User: The target is a thiamine pyrophosphate-binding protein from Streptococcus, or possibly one domain of it: MKSKDLISSLKLNGVTRFFGVPDTFLYPITSQLANDELIIVPNEGNAVSMAFGYSITTSRMPVIFLQNSGLGNILDPVQSLVGQAVYNHPMLYIIGFRGGTDDAPQHSECGKVTKKLLEISQFDIYEKDYFTNALDTDIRRIIDNIKKKNKSAASLVDKEFFSDIVNIKNYQISDYNDIL

The starting binder is an antibody Fv: VH: QVQLQQSDAELVKPGASVKISCKASGYTDADPEIHWAKQKPEQGLEWIGYIFLDLGGAKYNEKFKGKATLTADKSSSTAYMQLNSLTSEDSAVYFCKRYENNHWGQGTTLTVSS VL: DIQMTQSPASLSVSVGETVTITCRASENTGRYLAWYQQKQGKSPQLLVYAAKRLADGVPSRFSGSGSGTQYSLKINSLQSEDFGSYYCQHKFFYPQTFGGGTRLEIK

Folding the sequences together gives this model.
Amino acid sequence: MKSKDLISSLKLNGVTRFFGVPDTFLYPITSQLANDELIIVPNEGNAVSMAFGYSITTSRMPVIFLQNSGLGNILDPVQSLVGQAVYNHPMLYIIGFRGGTDDAPQHSECGKVTKKLLEISQFDIYEKDYFTNALDTDIRRIIDNIKKKNKSAASLVDKEFFSDIVNIKNYQISDYNDIL
Amino acid sequence: QVQLQQSDAELVKPGASVKISCKASGYTDADPEIHWAKQKPEQGLEWIGYIFLDLGGAKYNEKFKGKATLTADKSSSTAYMQLNSLTSEDSAVYFCKRYENNHWGQGTTLTVSS
Amino acid sequence: DIQMTQSPASLSVSVGETVTITCRASENTGRYLAWYQQKQGKSPQLLVYAAKRLADGVPSRFSGSGSGTQYSLKINSLQSEDFGSYYCQHKFFYPQTFGGGTRLEIK
Repeated sequence: MKSKDLISSLKLNGVTRFFGVPDTFLYPITSQLANDELIIVPNEGNAVSMAFGYSITTSRMPVIFLQNSGLGNILDPVQSLVGQAVYNHPMLYIIGFRGGTDDAPQHSECGKVTKKLLEISQFDIYEKDYFTNALDTDIRRIIDNIKKKNKSAASLVDKEFFSDIVNIKNYQISDYNDIL
Repeated sequence: QVQLQQSDAELVKPGASVKISCKASGYTDADPEIHWAKQKPEQGLEWIGYIFLDLGGAKYNEKFKGKATLTADKSSSTAYMQLNSLTSEDSAVYFCKRYENNHWGQGTTLTVSS
Repeated sequence: DIQMTQSPASLSVSVGETVTITCRASENTGRYLAWYQQKQGKSPQLLVYAAKRLADGVPSRFSGSGSGTQYSLKINSLQSEDFGSYYCQHKFFYPQTFGGGTRLEIK
């Protein structure tokens, strides 16, 4: 899909604030958001806490964005304040997903663990094949499902998720394959 | 300071159209979201829909589809609501509201009279 | 659409009394509920958001409560400036419908 279309569909469905930690796979989204729309934070736990406070203050659905390797910072402790926000206030997560196709072998294990962690944590998982040409309707259904089911949702964004070219000069996918 | 300045009261005949303006100023948002509501005397408030000033995308309450058309001019920071095929049931005060701080315009009174 | 049933429709009370206004939703609104005050000839003003949180500058004699389908606005020790109309609104799904309103009058 085109990243501009996803951003427009999110905004038209009341999603206007994005909290998280930068990720290369998410650069097509984060590079196009205004300063008041994009909130970069030191870690994934802070992103959840700030998104939670924003959501209860405004009655809006925020996005929390992170790389899948950062899930441990939001899912690990059930008793933590961050864990309580994740469980008791369902929100929308957009996750840069390593461990899909064409990834290094060490990333393949990260990808398998990612989906298992999200399932155990009772997230609904959405991948590229869920989305159609009626993107506004698709996003609306995701947001409505979060509210009706009282379950967080995760949209998994791999390197092939966006079809449009955003200038990601000097970043190479291979550099991220070596980190893990 | 955020301000929402609405156009003056209108007196119109049945079957006509009217365009109500809502000029936003003093905001720092990249793309303000403007909601509209109708208030008839003794009937309370009805939510009409919203529009983004820059994006220009609009959402409507199904009840008002075909009656109301929301537009925006980002260069003047102004949202517009056009009401068509006016009847006495359209006589009301119409408010615009900025979502982010819940800031309301002063209202525009529309009177539809033969 | 979620229907909001607000009661009472009007109330005649004296300064210093305690008032409770109720709002019932046809479906769960997940505490996505706001309360507004509107004085005659003025725009509505936010009192309460997220069912129970006071907006900035709202006196502590106001309080919101409830969850699911049942919500209340309470005014302790009513002041003369509190007379006017009160509305609830849910923000859970579109359309974001309002309650029918409560007119609070001096006795």

Where does it sit?

Expert: Numbering each chain sequentially, VH faces target Lys11, Leu12, Thr16, Asp36 and Arg60, while VL covers target Ile56 to Ser59 and a helix bearing Asp144, Lys147 and Lys148. Nothing here is measured in a lab: structures and outcomes are both computed predictions.

User: VL Phe93, in CDR-L3, rests against target Asp144, Lys147 and Lys148. Is F93Y likely to hurt the interaction?

Expert: Yes, predicted binding falls far below that of the start, and no reliable pose emerges. Tyrosine adds only a hydroxyl, so this spot may have trouble accommodating a polar tip.

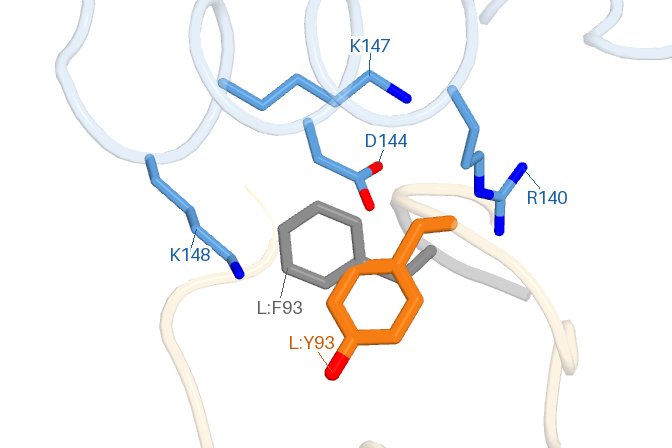
VL F93Y is overlaid on the earlier pose near target Arg140, Asp144, Lys147 and Lys148, with the old side chain gray, the new one orange and target residues blue. Throughout, dashed lines are the polar contacts of just the one model drawn; some don't hold up in repeat predictions, and the text doesn't count them.

User: VH Lys59 in CDR-H2 contacts target Leu12, VH Glu100 in CDR-H3 grazes target Arg17 and Arg60, and VL Lys91 in CDR-L3 meets target Ser59. True or false: VH K59Y/E100D with VL K91T binds less well than the start.

Expert: True, it is predicted to bind much less well. Its placement is uncertain, and the loss cannot be assigned to any one of the three changes.

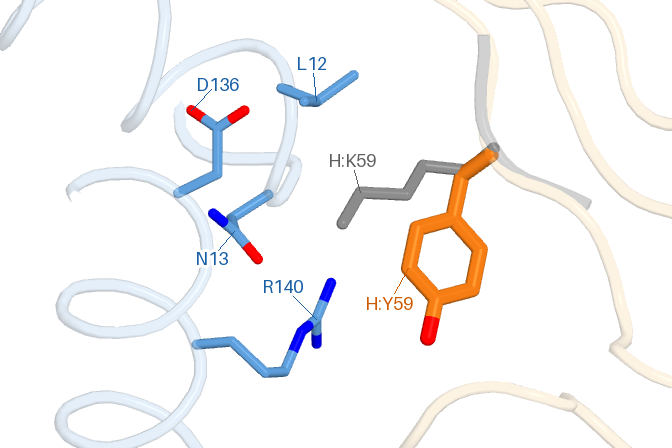
VH K59Y is shown with target Leu12, Asn13, Asp136 and Arg140.

User: VL Tyr94, in CDR-L3, only brushes target Gly14 and Arg140. Is Y94L expected to keep, gain or lose binding?

Expert: It is likely to lose a great deal, with no dependable pose. Such faint contacts don't explain this, though the ring might support the loop's shape.

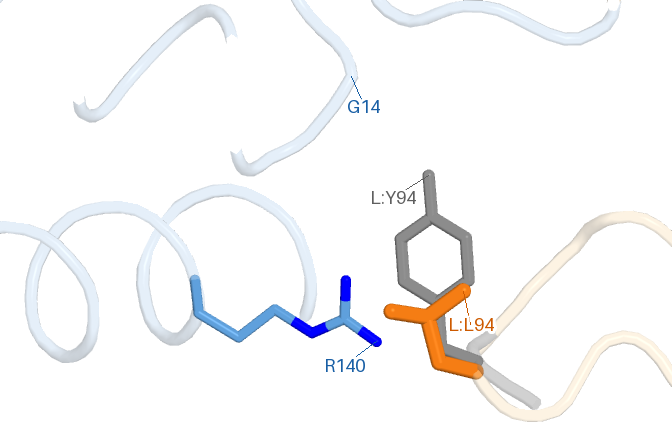
VL Y94L is overlaid on the earlier pose beside target Gly14 and Arg140.

User: VH Phe52, in CDR-H2, lies against target Lys11, Leu12 and Thr16. What consequence does F52V have?

Expert: Predicted binding becomes much weaker. The antibody adopts a different pose, in which valine has no consistent target contact. A side chain that branches so near the backbone may suit this position poorly.

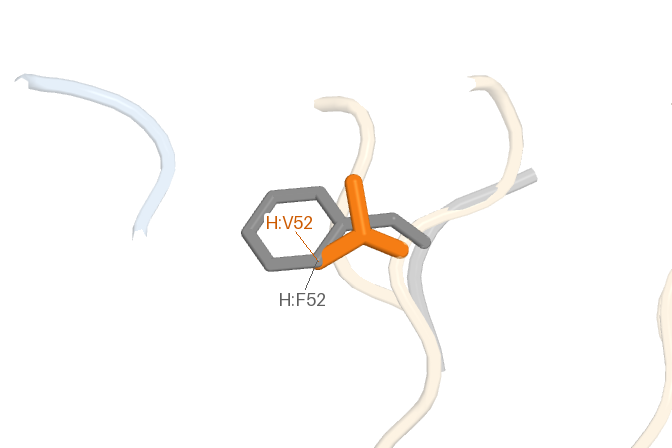
VH F52V is shown with the old binder overlaid on the new pose and no target residue close enough to draw.

User: VL Phe92, in CDR-L3, leans on target Lys147 and hydrogen-bonds to it through its own backbone. Would F92M make the binder better?

Expert: Probably not; it looks far worse and cannot be placed with confidence. Methionine has the same backbone groups, so the flat, rigid ring may be what holds them in position.

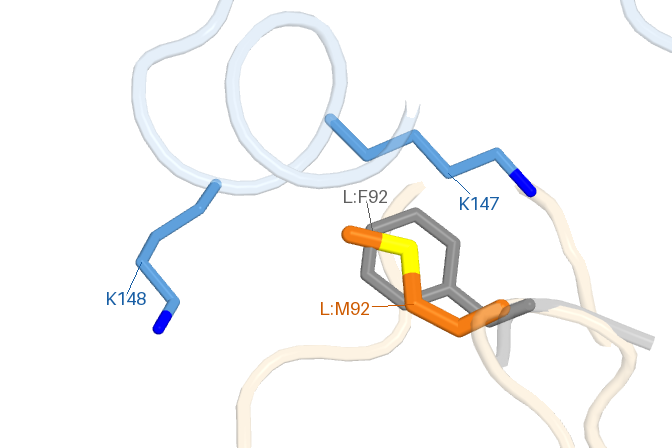
VL F92M is shown with target Lys147 and Lys148.

User: VH Tyr99, in CDR-H3, hydrogen-bonds to the backbone of target Thr58 and lies against target Arg60. Is VH Y99S likely to hurt when combined with VL F92Y/Y94L, at the positions touching target Lys147, Gly14 and Arg140?

Expert: Yes, it likely hurts badly, leaving no trustworthy pose. VL Y94L is very damaging alone and could account for this, so the mutant says little about the other two changes.

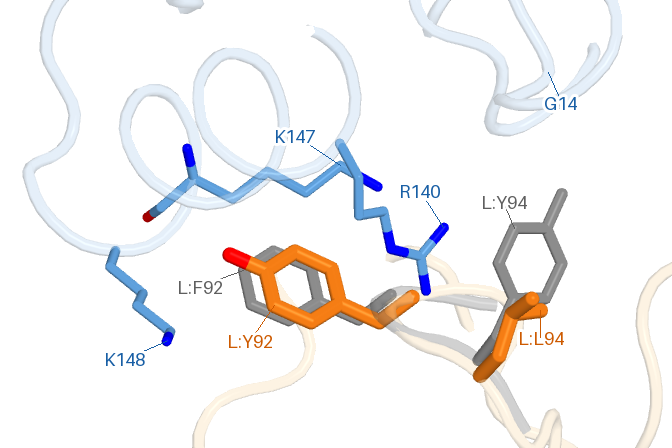
VL F92Y/Y94L is overlaid on the earlier pose with target Gly14, Arg140, Lys147 and Lys148.

User: The backbone of VH Ala30, in CDR-H1, hydrogen-bonds to target Asp36. True or false: with A30I, the antibody no longer binds as well as the start.

Expert: True, modelled binding is far weaker and the pose is unresolved. Where the backbone comes this close to the target, there may be no room for isoleucine.

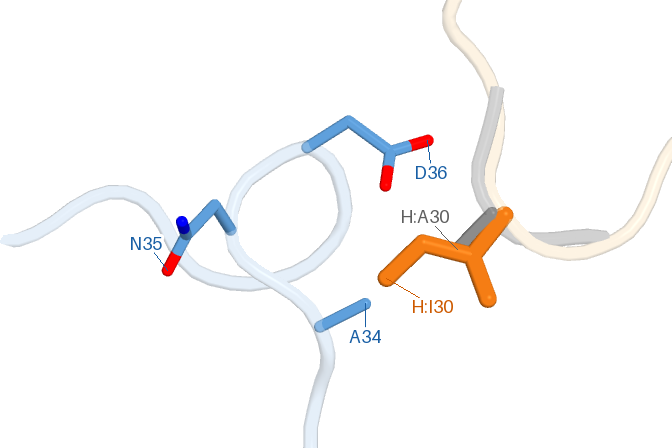
VH A30I is overlaid on the earlier pose near target Ala34, Asn35 and Asp36.

User: Back at VH Phe52, against target Lys11, Leu12 and Thr16, should F52N keep, gain or lose binding?

Expert: It is likely to gain, and this mutant becomes the current lead. Asparagine only skims target Lys11 and Leu12, but other contacts rearrange. VH Ala30 gains a backbone hydrogen bond to target Thr16 and nestles against target Asp36, while VH Asp31 moves its salt bridge from target Lys11 to Arg60. VH Lys59 leaves target Leu12, and VH Tyr99 loses its bond to target Thr58.

A small polar residue may let CDR-H1 settle more favorably. Given the valine result, shrinking the side chain is not enough.

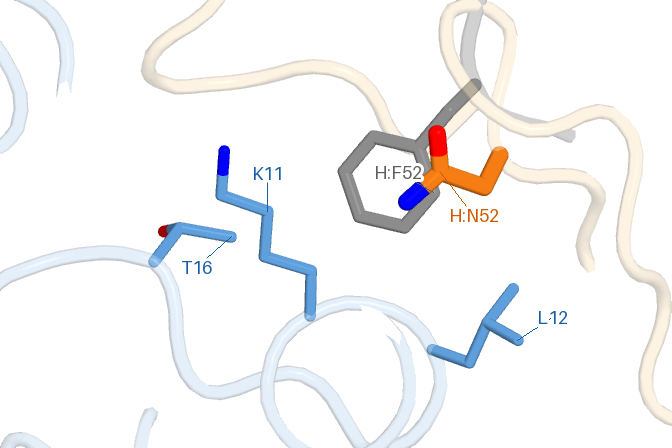
VH F52N is shown with target Lys11, Leu12 and Thr16.

User: In this lead, VL Phe93 contacts target Asp144 and Lys148. What does F93I do to binding?

Expert: Predicted binding becomes stronger, so the change joins VH F52N in the current lead. Isoleucine keeps both contacts, and neighboring VL Phe92 now reaches target Lys148 too. A nonpolar side chain more compact than phenylalanine or tyrosine may let the loop fit the helix better.

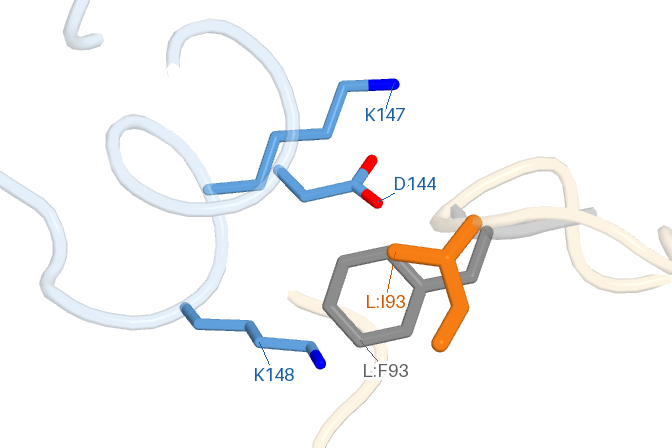
VL F93I is shown with target Asp144, Lys147 and Lys148.

User: VL Phe92 now lies along target Lys147 and Lys148, keeping its backbone bond to the former. Would F92Y alone improve the binder?

Expert: Probably not; it looks much worse than the current lead, with no convincing pose. The ring may rest on the lysines' hydrocarbon stems in a way that leaves no good place for a hydroxyl.

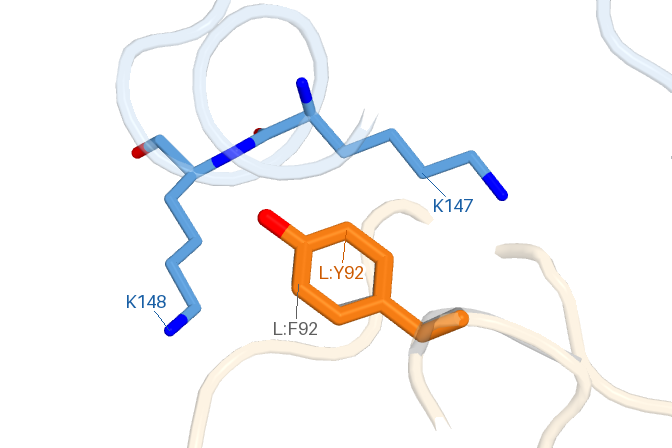
VL F92Y is overlaid on the earlier pose beside target Lys147 and Lys148.

User: VH Tyr99 now sits against target Ser59 and Arg60. Is Y99S by itself likely to hurt?

Expert: Yes, a large loss is predicted, and the placement becomes unreliable. The bond to target Thr58 is already absent in the current lead, which suggests that the ring's broad surface is what serine fails to replace.

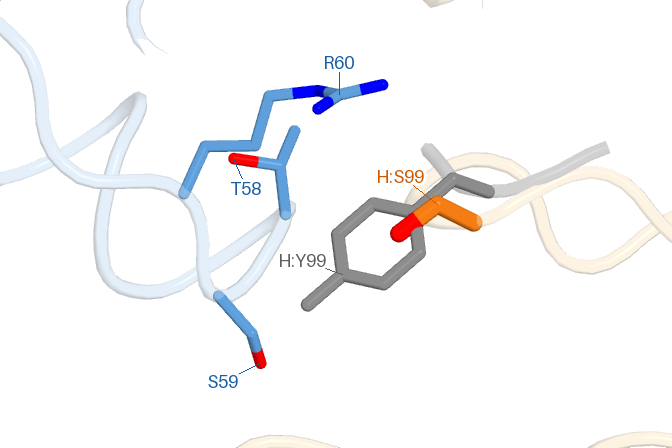
VH Y99S is overlaid on the earlier pose with target Thr58, Ser59 and Arg60.

User: VH Asp54 in CDR-H2 and VL Gly30 in CDR-L1 have no stable target contacts, while VL Arg53 in CDR-L2 rests on target Ile56. True or false: VH D54R with VL G30N/R53N binds less well than the current lead.

Expert: False; it is predicted to bind better, and all three changes carry forward. VL Asn30 hydrogen-bonds to target Asn150. VL Asn53 only grazes target Ile56, which VL Ala50 now contacts, and VH Arg54 finds no steady partner. VH Ala30 loses a backbone bond to target Arg17, and VL Tyr32 leaves target Ser59. The new hydrogen bond could contribute, but no mutant separates these changes.

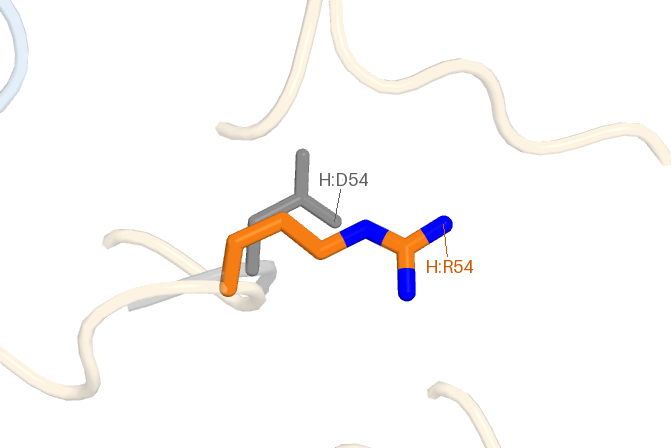
VH D54R is shown with no target residue near enough to draw.

User: In the new lead, VH Glu100 forms salt bridges with target Arg17 and Arg60, hydrogen-bonds to target Tyr54, and fits against target Tyr54, Thr58 and Arg60. Is E100P expected to keep, gain or lose binding?

Expert: It is likely to lose heavily, and no clear pose remains. Proline offers neither the charge nor the side-chain hydrogen bonding that this arginine-rich patch seems to favor, and it may also distort CDR-H3.

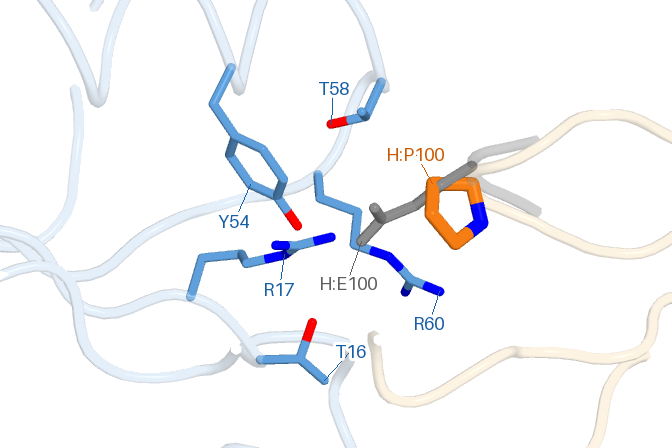
VH E100P is overlaid on the earlier pose with target Thr16, Arg17, Tyr54, Thr58 and Arg60.

User: In CDR-H2, VH Tyr50 hydrogen-bonds to the backbone of target Leu12, and VH Leu55 contacts target Lys11 and Leu12. VL Asn53 brushes target Ile56. What follows from VH Y50F/L55I with VL N53I?

Expert: Predicted binding is about unchanged, so the current lead stays. VH Phe50 loses the hydrogen bond, VH Ile55 keeps leucine's contacts, and VL Ile53 still hardly meets target Ile56.

Elsewhere, VH Arg54 reaches target Glu37, and VH Lys59 contacts target Leu12 and hydrogen-bonds to target Asn13. VH Ala30 loses its packing against target Arg17 and Asp36, and VH Glu100 its salt bridge to target Arg17. The gains and losses may cancel.

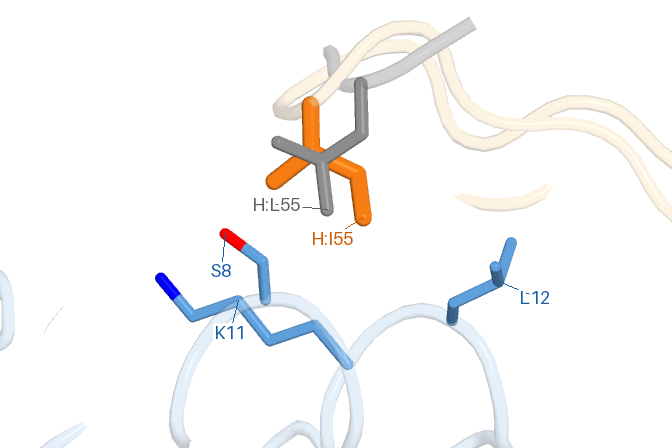
VH L55I is shown with target Ser8, Lys11 and Leu12.

User: VH Asp29, in CDR-H1, lightly touches target Ala34, Asp36 and Glu37. Would D29E make the binder better?

Expert: Probably not; it looks about the same and is not kept. Glutamate makes the same marginal contacts and leaves a negative charge beside an acidic patch, so the extra length presumably offers little.

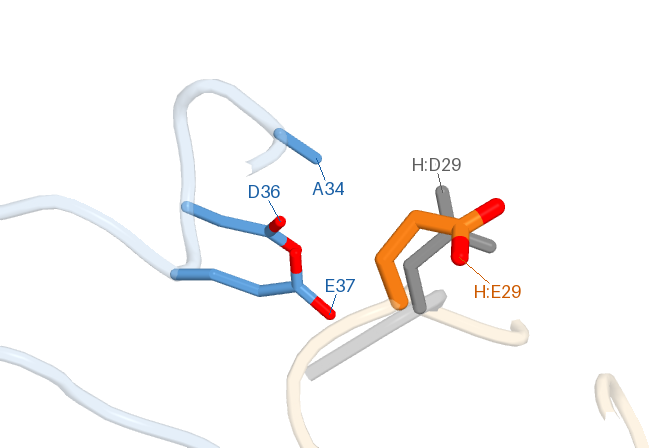
VH D29E is shown with target Ala34, Asp36 and Glu37.

User: VH Ala30 bonds through its backbone to target Thr16 and fits against target Arg17 and Asp36. VH Leu55 contacts target Lys11 and Leu12, and VL Ile93 meets target Asp144 and Lys148. Is VH A30F/L55R with VL I93P likely to hurt?

Expert: Yes, predicted binding drops sharply, with no credible pose. Phenylalanine could crowd CDR-H1, arginine could repel target Lys11, and proline could bend CDR-L3, but their effects cannot be told apart.

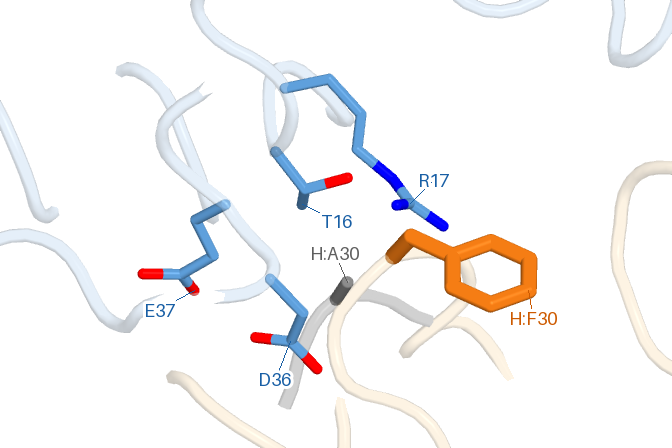
VH A30F is overlaid on the earlier pose near target Thr16, Arg17, Asp36 and Glu37.

User: Which design is best overall?

Expert: The one carrying VH F52N/D54R and VL G30N/R53N/F93I, which has a confidently modelled interface and is predicted to bind far better than the start: VH: QVQLQQSDAELVKPGASVKISCKASGYTDADPEIHWAKQKPEQGLEWIGYINLRLGGAKYNEKFKGKATLTADKSSSTAYMQLNSLTSEDSAVYFCKRYENNHWGQGTTLTVSS VL: DIQMTQSPASLSVSVGETVTITCRASENTNRYLAWYQQKQGKSPQLLVYAAKNLADGVPSRFSGSGSGTQYSLKINSLQSEDFGSYYCQHKFIYPQTFGGGTRLEIK

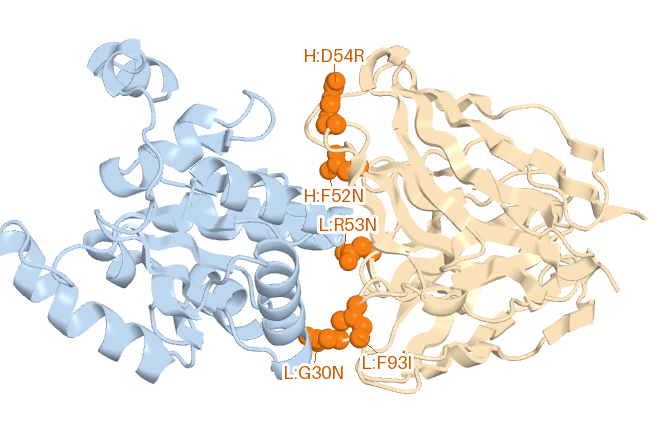
The whole final complex is shown with the target pale blue, the binder pale orange and the side chains that differ from the start as orange spheres.

User: What does this target want from a binder?

Expert: The predictions favor acidic side chains around target Arg60. VH Asp31, Glu33 and Glu100 all pair with it, the last also with target Arg17, and the ring of VH Tyr99 lies alongside. Near target Lys11, Leu12 and Thr16, they favor a small alanine at VH 30, asparagine over phenylalanine or valine at VH 52, and probably an aliphatic residue at VH 55.

Against the target helix carrying Lys147 and Lys148, they favor nonpolar packing from VL Phe92 and Ile93, with VL Tyr32 nearby and VL Asn30 bonding to target Asn150. VL Tyr49 and Ala50 cover target Ile56.

They argue against bulk at VH 30, valine at VH 52, serine at VH 99, proline at VH 100, methionine at VL 92, and an added hydroxyl at VL 92 or 93. They also favor tyrosine over leucine at VL 94, even though it scarcely touches the target.